# Interface mutations in a minibinder against 3-hydroxyacyl-[acyl-carrier-protein] dehydratase

Target, the dehydratase from Desulfobulbaceae: MQKSIQVAADSPWFSGHFPDNPILPGVAQLEMIVTLLSETTGRPVKLTGMSRVKFRKIVRPGDLLDIQVAPGTKKDQYTFKIIGDNQDVCSGSIFLAQ

Starting binder, 88 residues: QETLQEQIVRAYAESLKRAAENGDEDGISPKEVKEGPTPIELDEDEQESIALFFGLPPDADEFEVKEGDISITFRKEGDRALVRIEIQ

Co-folded model of the target and the binder:
């Protein structure tokens, strides 16, 4: 699946991350992915693990993110990639139990 | 009750520890690894990635993060980058 999201400047994710250098934490980016998958399945999901997660690019207020998620080859595995400004922002795998 | 953010931080910390374990080599034997958390040496890409996970500048020299049962400390010492991950 793919979804485009614009990072809102007034997002609560920037509270405490840092008044003069706002950076969207990778933890927030992963929460967006897990939430997207939970909404798509229509069921609560439990995050049971992740692997090969790497963050490569700073994300700031106003950035447009393309979120890509696909089933992985292992049970409960999903691969993900986020693209911003035509660059890799982050990638990896998460594991979600039903 | 663990929040989604706490679940993510726990899973991320566990993934870092597994990656360090799977990258072990014959011929390196930790002499003084005891009961405490073992520091993990990071390359530059790994340290930048961890900083960005927590919303810190990728050139941060040190940080401490505590989230629920997870404690992560990071420090650059010269050309070495060390992270310590404590999971309760």
């Amino acid at each position: 699946m793919q979804k485009s999201i614009q990072v809102a400047a007034d997002s609560p994710w920037f509270s405490g991350h840092f008044p003069d250098n706002p950076i969207l934490p990778g933890v927030a980016q992963l929460e967006m992915i897990v939430t997207l998958l939970s909404e798509t399945t229509g069921r609560p999901v439990k995050l049971t693990g992740m692997s090969r997660v790497k963050f490569r690019k700073i994300v700031r207020p106003g950035d447009l993110l393309d979120i890509q998620v696909a089933p992985g080859t292992k049970k409960d595995q999903y691969t993900f990639k986020i693209i911003g400004d035509n660059q890799d922002v982050c990638s990896g795998s998460i594991f979600l139990a039903q | 009750q663990e929040t989604l953010q706490e679940q993510i931080v726990r899973a991320y910390a566990e993934s870092l520890k597994r990656a360090a374990e799977n990258g072990d080599e014959d011929g390196i034997s930790p002499k003084e690894v005891k009961e405490g958390p073992t520091p993990i040496e990071l390359d530059e890409d790994e340290q930048e990635s961890i900083a960005l996970f927590f919303g810190l500048p990728p050139d941060a020299d040190e940080f401490e993060v505590k989230e629920g049962d997870i404690s992560i400390t990071f420090r650059k010492e010269g050309d070495r980058a060390l992270v310590r991950i404590e999971i309760q």

The site combines a target helix (G26, V27, L30, E31, V34), a strand (L47 to S51), the loop that follows it (R52 to I58) and another loop (H17 to P25). Binder helix 1 lies against the target's helix and strand, while binder helix 2 meets target G26, V27 and K54 to I58.

All structures and outcomes here are computed, so each change in binding is a prediction rather than a measurement. Each candidate adds mutations to the incumbent, the best design so far, and is compared with it. Target residues are labelled as such; all others belong to the binder.

## The two helices and their neighbouring loops

L52P/F53R is predicted to destabilize the complex greatly. In the starting design, both positions make backbone hydrogen bonds to target G26, with L52 lying along target F55 to I58 and F53 against target V27, L30 and F55. P52 keeps no stable contact, R53 only grazes target P25 and V27, and the binder shifts. Proline can distort a helix and arginine brings charge to a nonpolar patch, so either could be responsible.

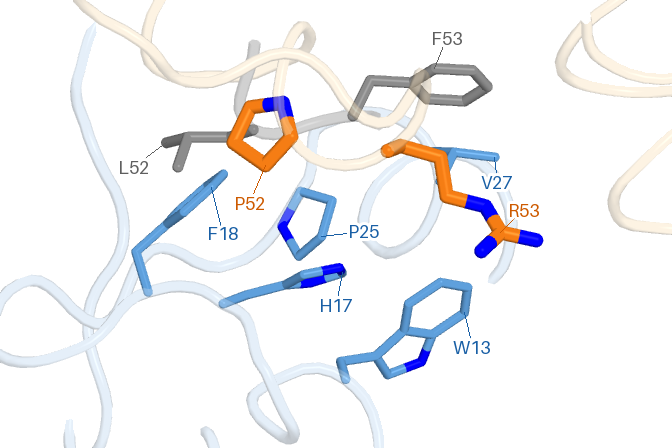
L52P/F53R near target H17, F18, P25 and V27, with the old binder overlaid on the new pose (old side chains gray, new ones orange, target residues blue). Each close-up shows one of several predicted models, with close polar atoms joined by dashes; the text goes by what most predictions agree on, which may be fewer bonds.

I8L/S49Q ranks lower than the starting design. L8 retains the contacts with target V27, L30, E31 and L47, and Q49 those with target K54 and F55. Elsewhere, Y12 loses target V53 and L52 loses target R56 and K57, suggesting a subtle change in fit that cannot be assigned to either mutation.

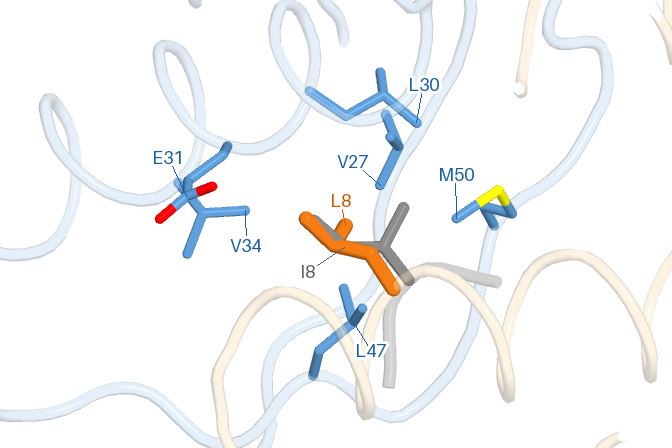
I8L among target V27, L30, E31 and L47.

G27E/I28V/E48F is predicted to stabilize the complex and becomes the incumbent. None of the three original residues has a steady partner. Now F48 rests on target R56, V28 meets target F95 and E27 brushes target K74 and F95, although D45 loses its salt bridge to target K54. An aromatic ring can lie favorably against arginine, but the gain belongs to the three mutations together.

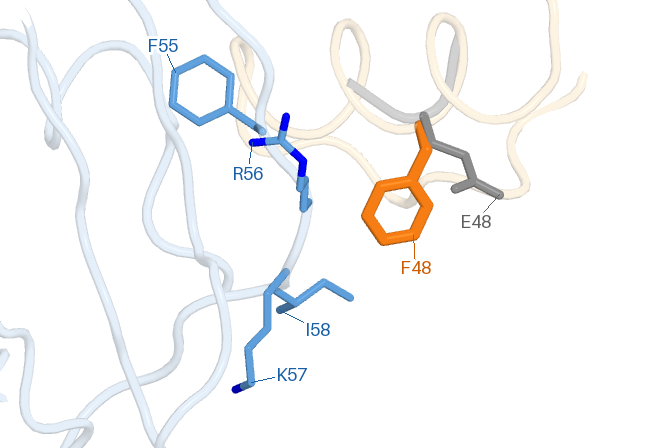
E48F beside target F55, R56, K57 and I58.

Y12F/L52G is expected to hurt. F12 stays on target M50 but loses target V53. G52 preserves the backbone hydrogen bond to target G26 while giving up target F55, K57 and I58. Lost side-chain packing and glycine's low helix propensity are both plausible costs.

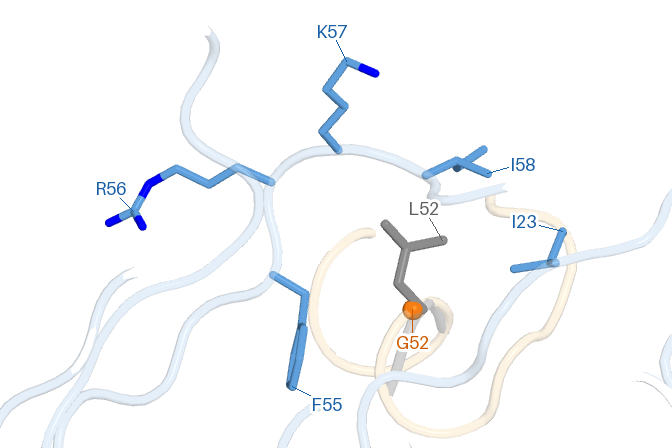
L52G with target I23 and F55 to I58.

I8L/A11L/L52G is predicted to be deleterious. L8 keeps the partners of isoleucine, and L11 adds target T48 to the strand contacts of alanine. G52 again sheds the leucine's packing. Its presence in two lower-ranked candidates points to a need for a side chain here, though neither isolates it.

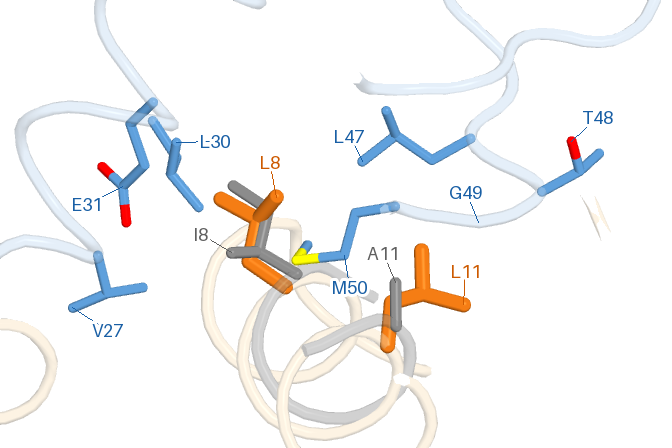
I8L and A11L against target V27, L30, E31 and L47 to M50.

L56V/I70T ranks higher and is carried forward, joining G27E/I28V/E48F in the incumbent. L56 sits against target F18, whereas V56 only skims target F18 and I23, and neighbouring P57 gains contact with target I23. Position 70, in a binder strand, has no steady target contact before or after. The smaller valine may let the loop settle differently, but an indirect effect of T70 is also possible.

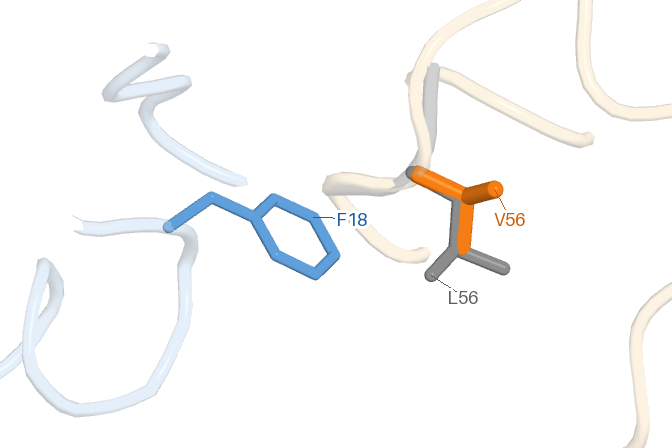
L56V next to target F18.

## Helix 2 and the contacts that flank it

F48I/A51F/L52R is predicted to destabilize the complex relative to this incumbent. I48 loses target R56, and F51, like alanine, finds no partner. R52 adds hydrogen bonds to the backbone of target F55 and R56 but leaves target I58, and P57 parts from target I23. The new bonds may not repay the cost of placing a positive charge beside target R56 and K57.

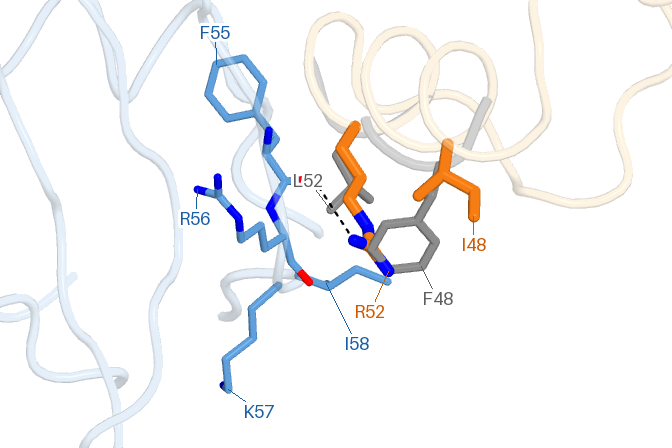
F48I and L52R along target F55 to I58.

E46L/F48W/G55H ranks far lower. Position 46 remains marginal, W48 spreads across target F55 to I58, and H55 engages target H17, F18, I23 and P25, which glycine only approaches. Meanwhile P57 loses target I23 and P58 loses target I58. The added bulk may displace the binder's loop, so new contacts at the mutated sites need not mean a better fit.

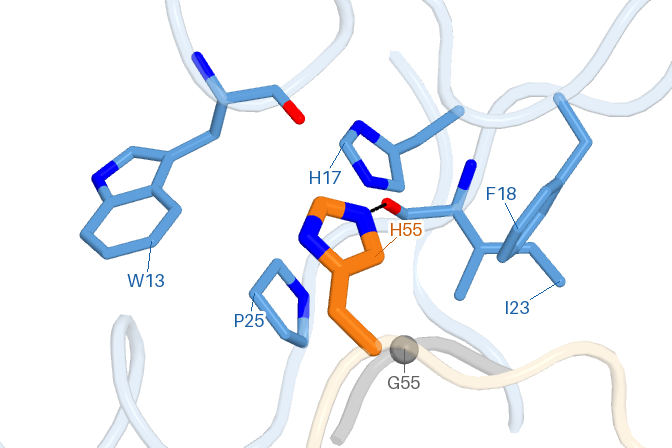
G55H with target W13, H17, F18, I23 and P25.

L52K/F53G/G55R is predicted to be strongly deleterious. G53 loses both the ring's packing and the backbone hydrogen bonds to target G26 and V27. K52 retains target F55 and I58 but not K57, and R55 presses against target H17 and P25. Emptying the nonpolar patch is a likely cost, perhaps compounded by the two new charges.

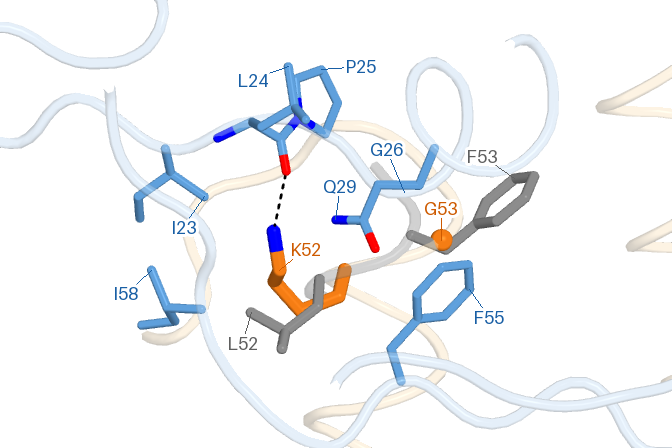
L52K and F53G near target P25, G26, F55 and I58.

A11L/P30L is predicted to be neutral, and the incumbent stands. L11 again adds target T48 to its contacts with target L47, G49 and M50, while position 30 makes no lasting contact in either form. The target strand appears to accept a larger side chain without rewarding it.

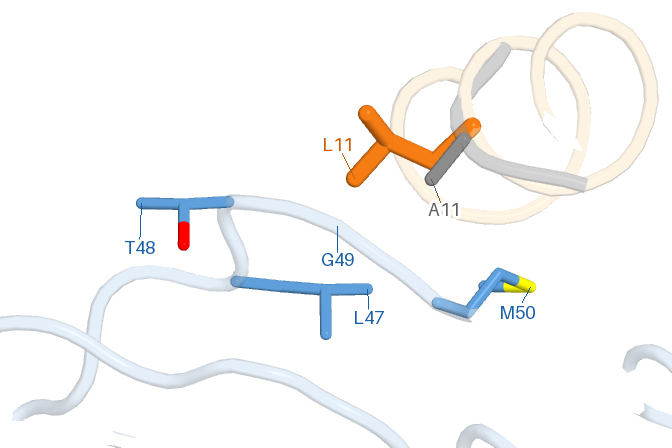
A11L against target L47, T48, G49 and M50.

F53I/F54N is expected to hurt. I53 keeps the backbone hydrogen bonds to target G26 and V27 but no longer reaches target L30. N54 preserves the bond from its backbone to target H17. With these bonds intact, the shorter reach of isoleucine is a reasonable explanation, although losing the F54 ring could also affect the binder's own fold.

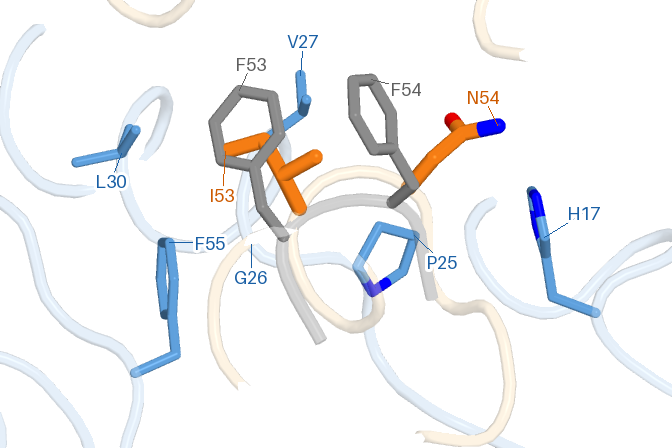
F53I/F54N with target H17, G26, V27, L30 and F55.

## The periphery of the site and the helix faces

Q5M/D26H/F54Y ranks lower. M5 gains packing against target W13 and V27, and Y54 keeps the backbone bond to target H17. H26 loses the aspartate's hydrogen bond to target S51, salt bridge to target R52 and contact with target K74. Packing also lapses between F53 and target G26, and between P57 and target I23, leaving several possible causes.

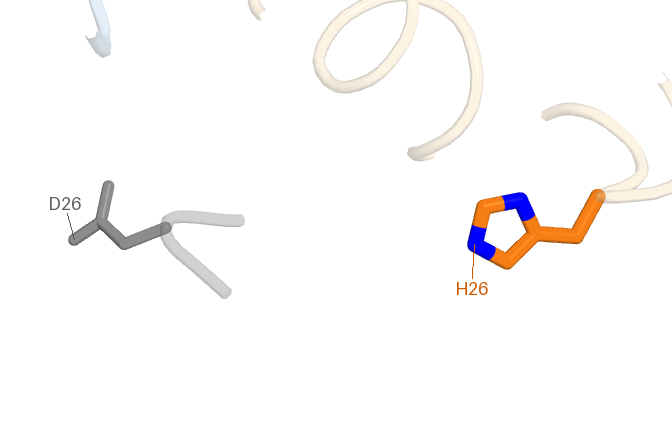
D26H, with the old binder overlaid on the new pose and no target residue near enough to draw.

F48V/E67A/S71T ranks level with the incumbent and is not retained. V48 only grazes target F55 and R56, while L52 picks up contact with target R56. Positions 67 and 71 stay out of the interface. The ring at 48 thus seems dispensable, possibly because L52 compensates.

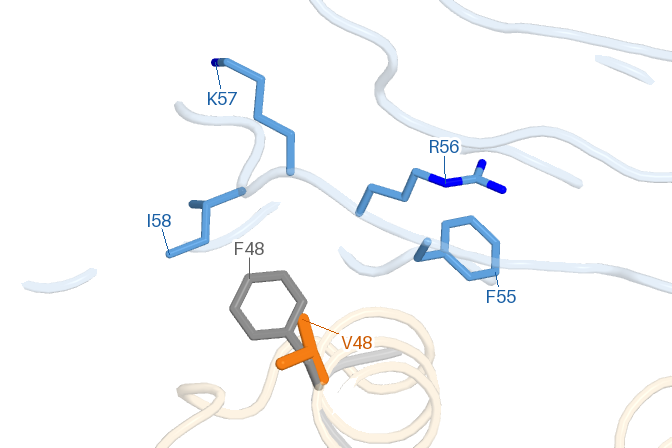
F48V beside target F55 to I58.

L4K/F48D/S49R is predicted to destabilize the complex severely. K4 loses the leucine's hold on target E31 and V34, and D48 loses target R56. R49 still touches target K54 but forfeits the serine's hydrogen bond to the backbone of target F55. I8 and A11 also leave target L47, so the charged replacements appear to disturb both helices.

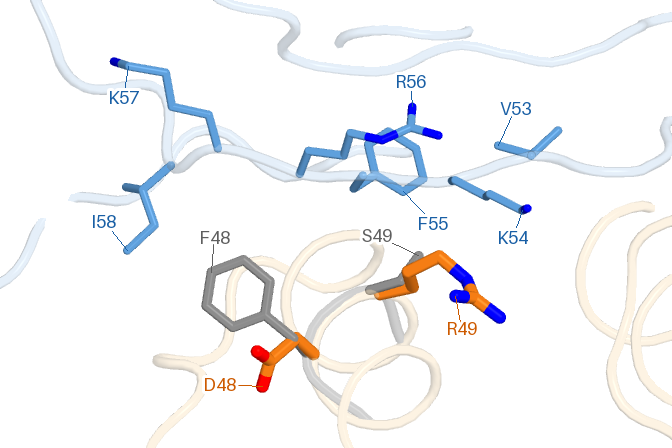
F48D and S49R along target V53 to I58.

D24S/D26E is predicted to be neutral, leaving the incumbent in place. Both aspartates contact target R52, and D26 also reaches target S51 and K74, yet neither replacement keeps a steady partner. These polar contacts probably contribute little, which argues against their loss alone explaining the result for Q5M/D26H/F54Y.

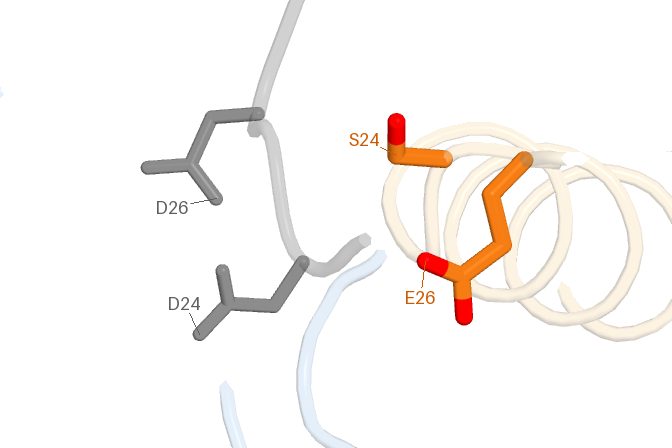
D24S/D26E, with the old binder superposed on the new pose and no target residue within drawing range.

V9T/Y12G is expected neither to help nor to hurt, and is not adopted. Position 9 stays in glancing contact with target V27. G12 loses target V53 and scarcely meets target M50, while Q5 and Q7 gain contacts with target V27, K46 and L47. These may offset the missing ring. Such tolerance at position 12 also makes L52G the likelier liability in Y12F/L52G.

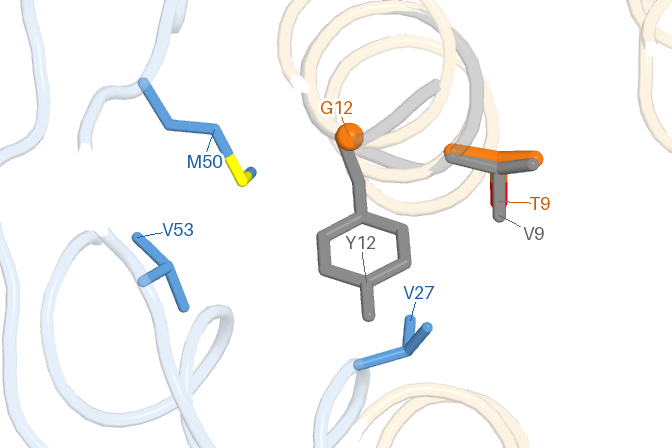
V9T/Y12G near target V27, M50 and V53.

I8L/F48V/L52V ranks about the same as the incumbent, which is kept. L8 retains the partners of isoleucine, and V48 again makes only light contact. V52 holds target F55 and the backbone bond to target G26 but releases target K57 and I58. Compared with glycine, a small nonpolar side chain that still reaches target F55 may be enough.

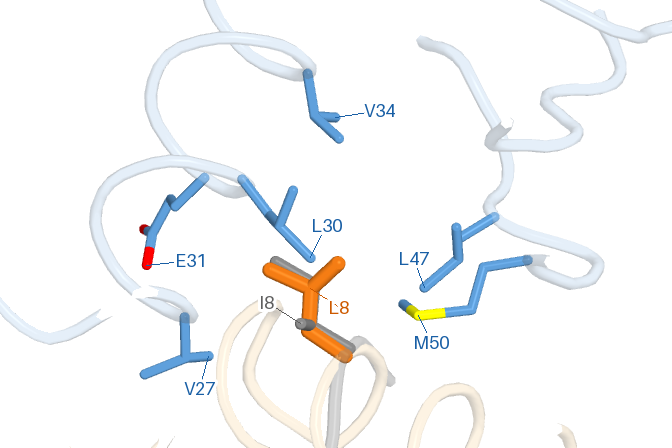
I8L with target V27, L30, E31, V34, L47 and M50.

Q7Y/I8Y/G55Y is predicted to be highly deleterious. In the incumbent, I8 nestles between the target helix and target L47, while Q7 and G55 touch the target only lightly. The candidate cannot be placed reliably on the target, so its contacts offer no explanation. Crowding by tyrosine at position 8 or 55 is a conjecture.

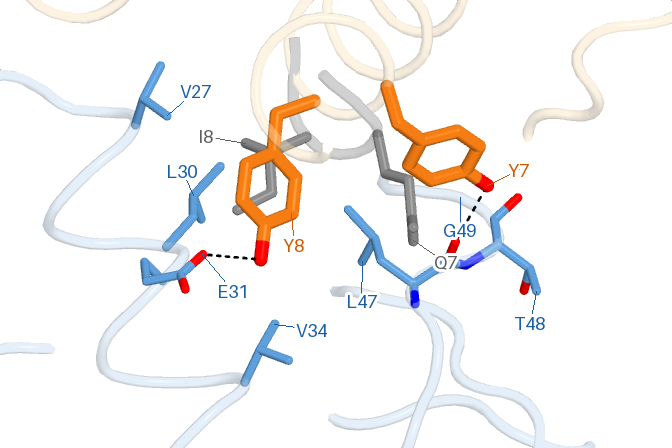
Q7Y and I8Y near target V27, L30, E31, V34 and L47.

## The complete interface

The best design carries G27E/I28V/E48F/L56V/I70T. It ranks far higher than the starting design, and its interface is predicted with confidence.

Final binder: QETLQEQIVRAYAESLKRAAENGDEDEVSPKEVKEGPTPIELDEDEQFSIALFFGVPPDADEFEVKEGDTSITFRKEGDRALVRIEIQ

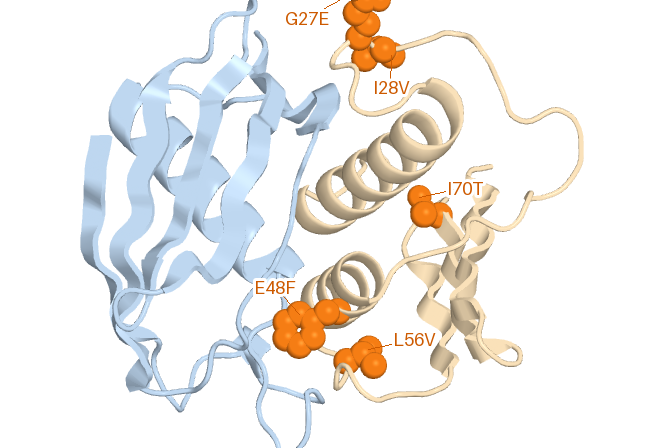
The final complex, with the target pale blue, the binder pale orange and side chains that differ from the start as orange spheres.

The predictions favor a binder anchored at the end of helix 2, where positions 52 and 53 hydrogen-bond to the target backbone at G26 and V27. Phenylalanine at 53 covers target V27, L30 and F55, and position 52 suits a nonpolar side chain, leucine or apparently valine. Serine at 49 bonds to the backbone of target F55, and both candidates that enlarge it rank lower. On helix 1, the favored pattern is leucine at 4 and isoleucine or leucine at 8, with more latitude at 11 and 12.

Phenylalanine or valine serves at 48, and the aspartates at 24 and 26 appear replaceable. E27, V28, V56 and T70 are supported only as members of the groups in which they arrive. Although no mutation is tested alone, the predictions argue against glycine, proline or positive charge at 52, removing the ring at 53, charged replacements at 4, 48 and 49, and bulky side chains in place of G55.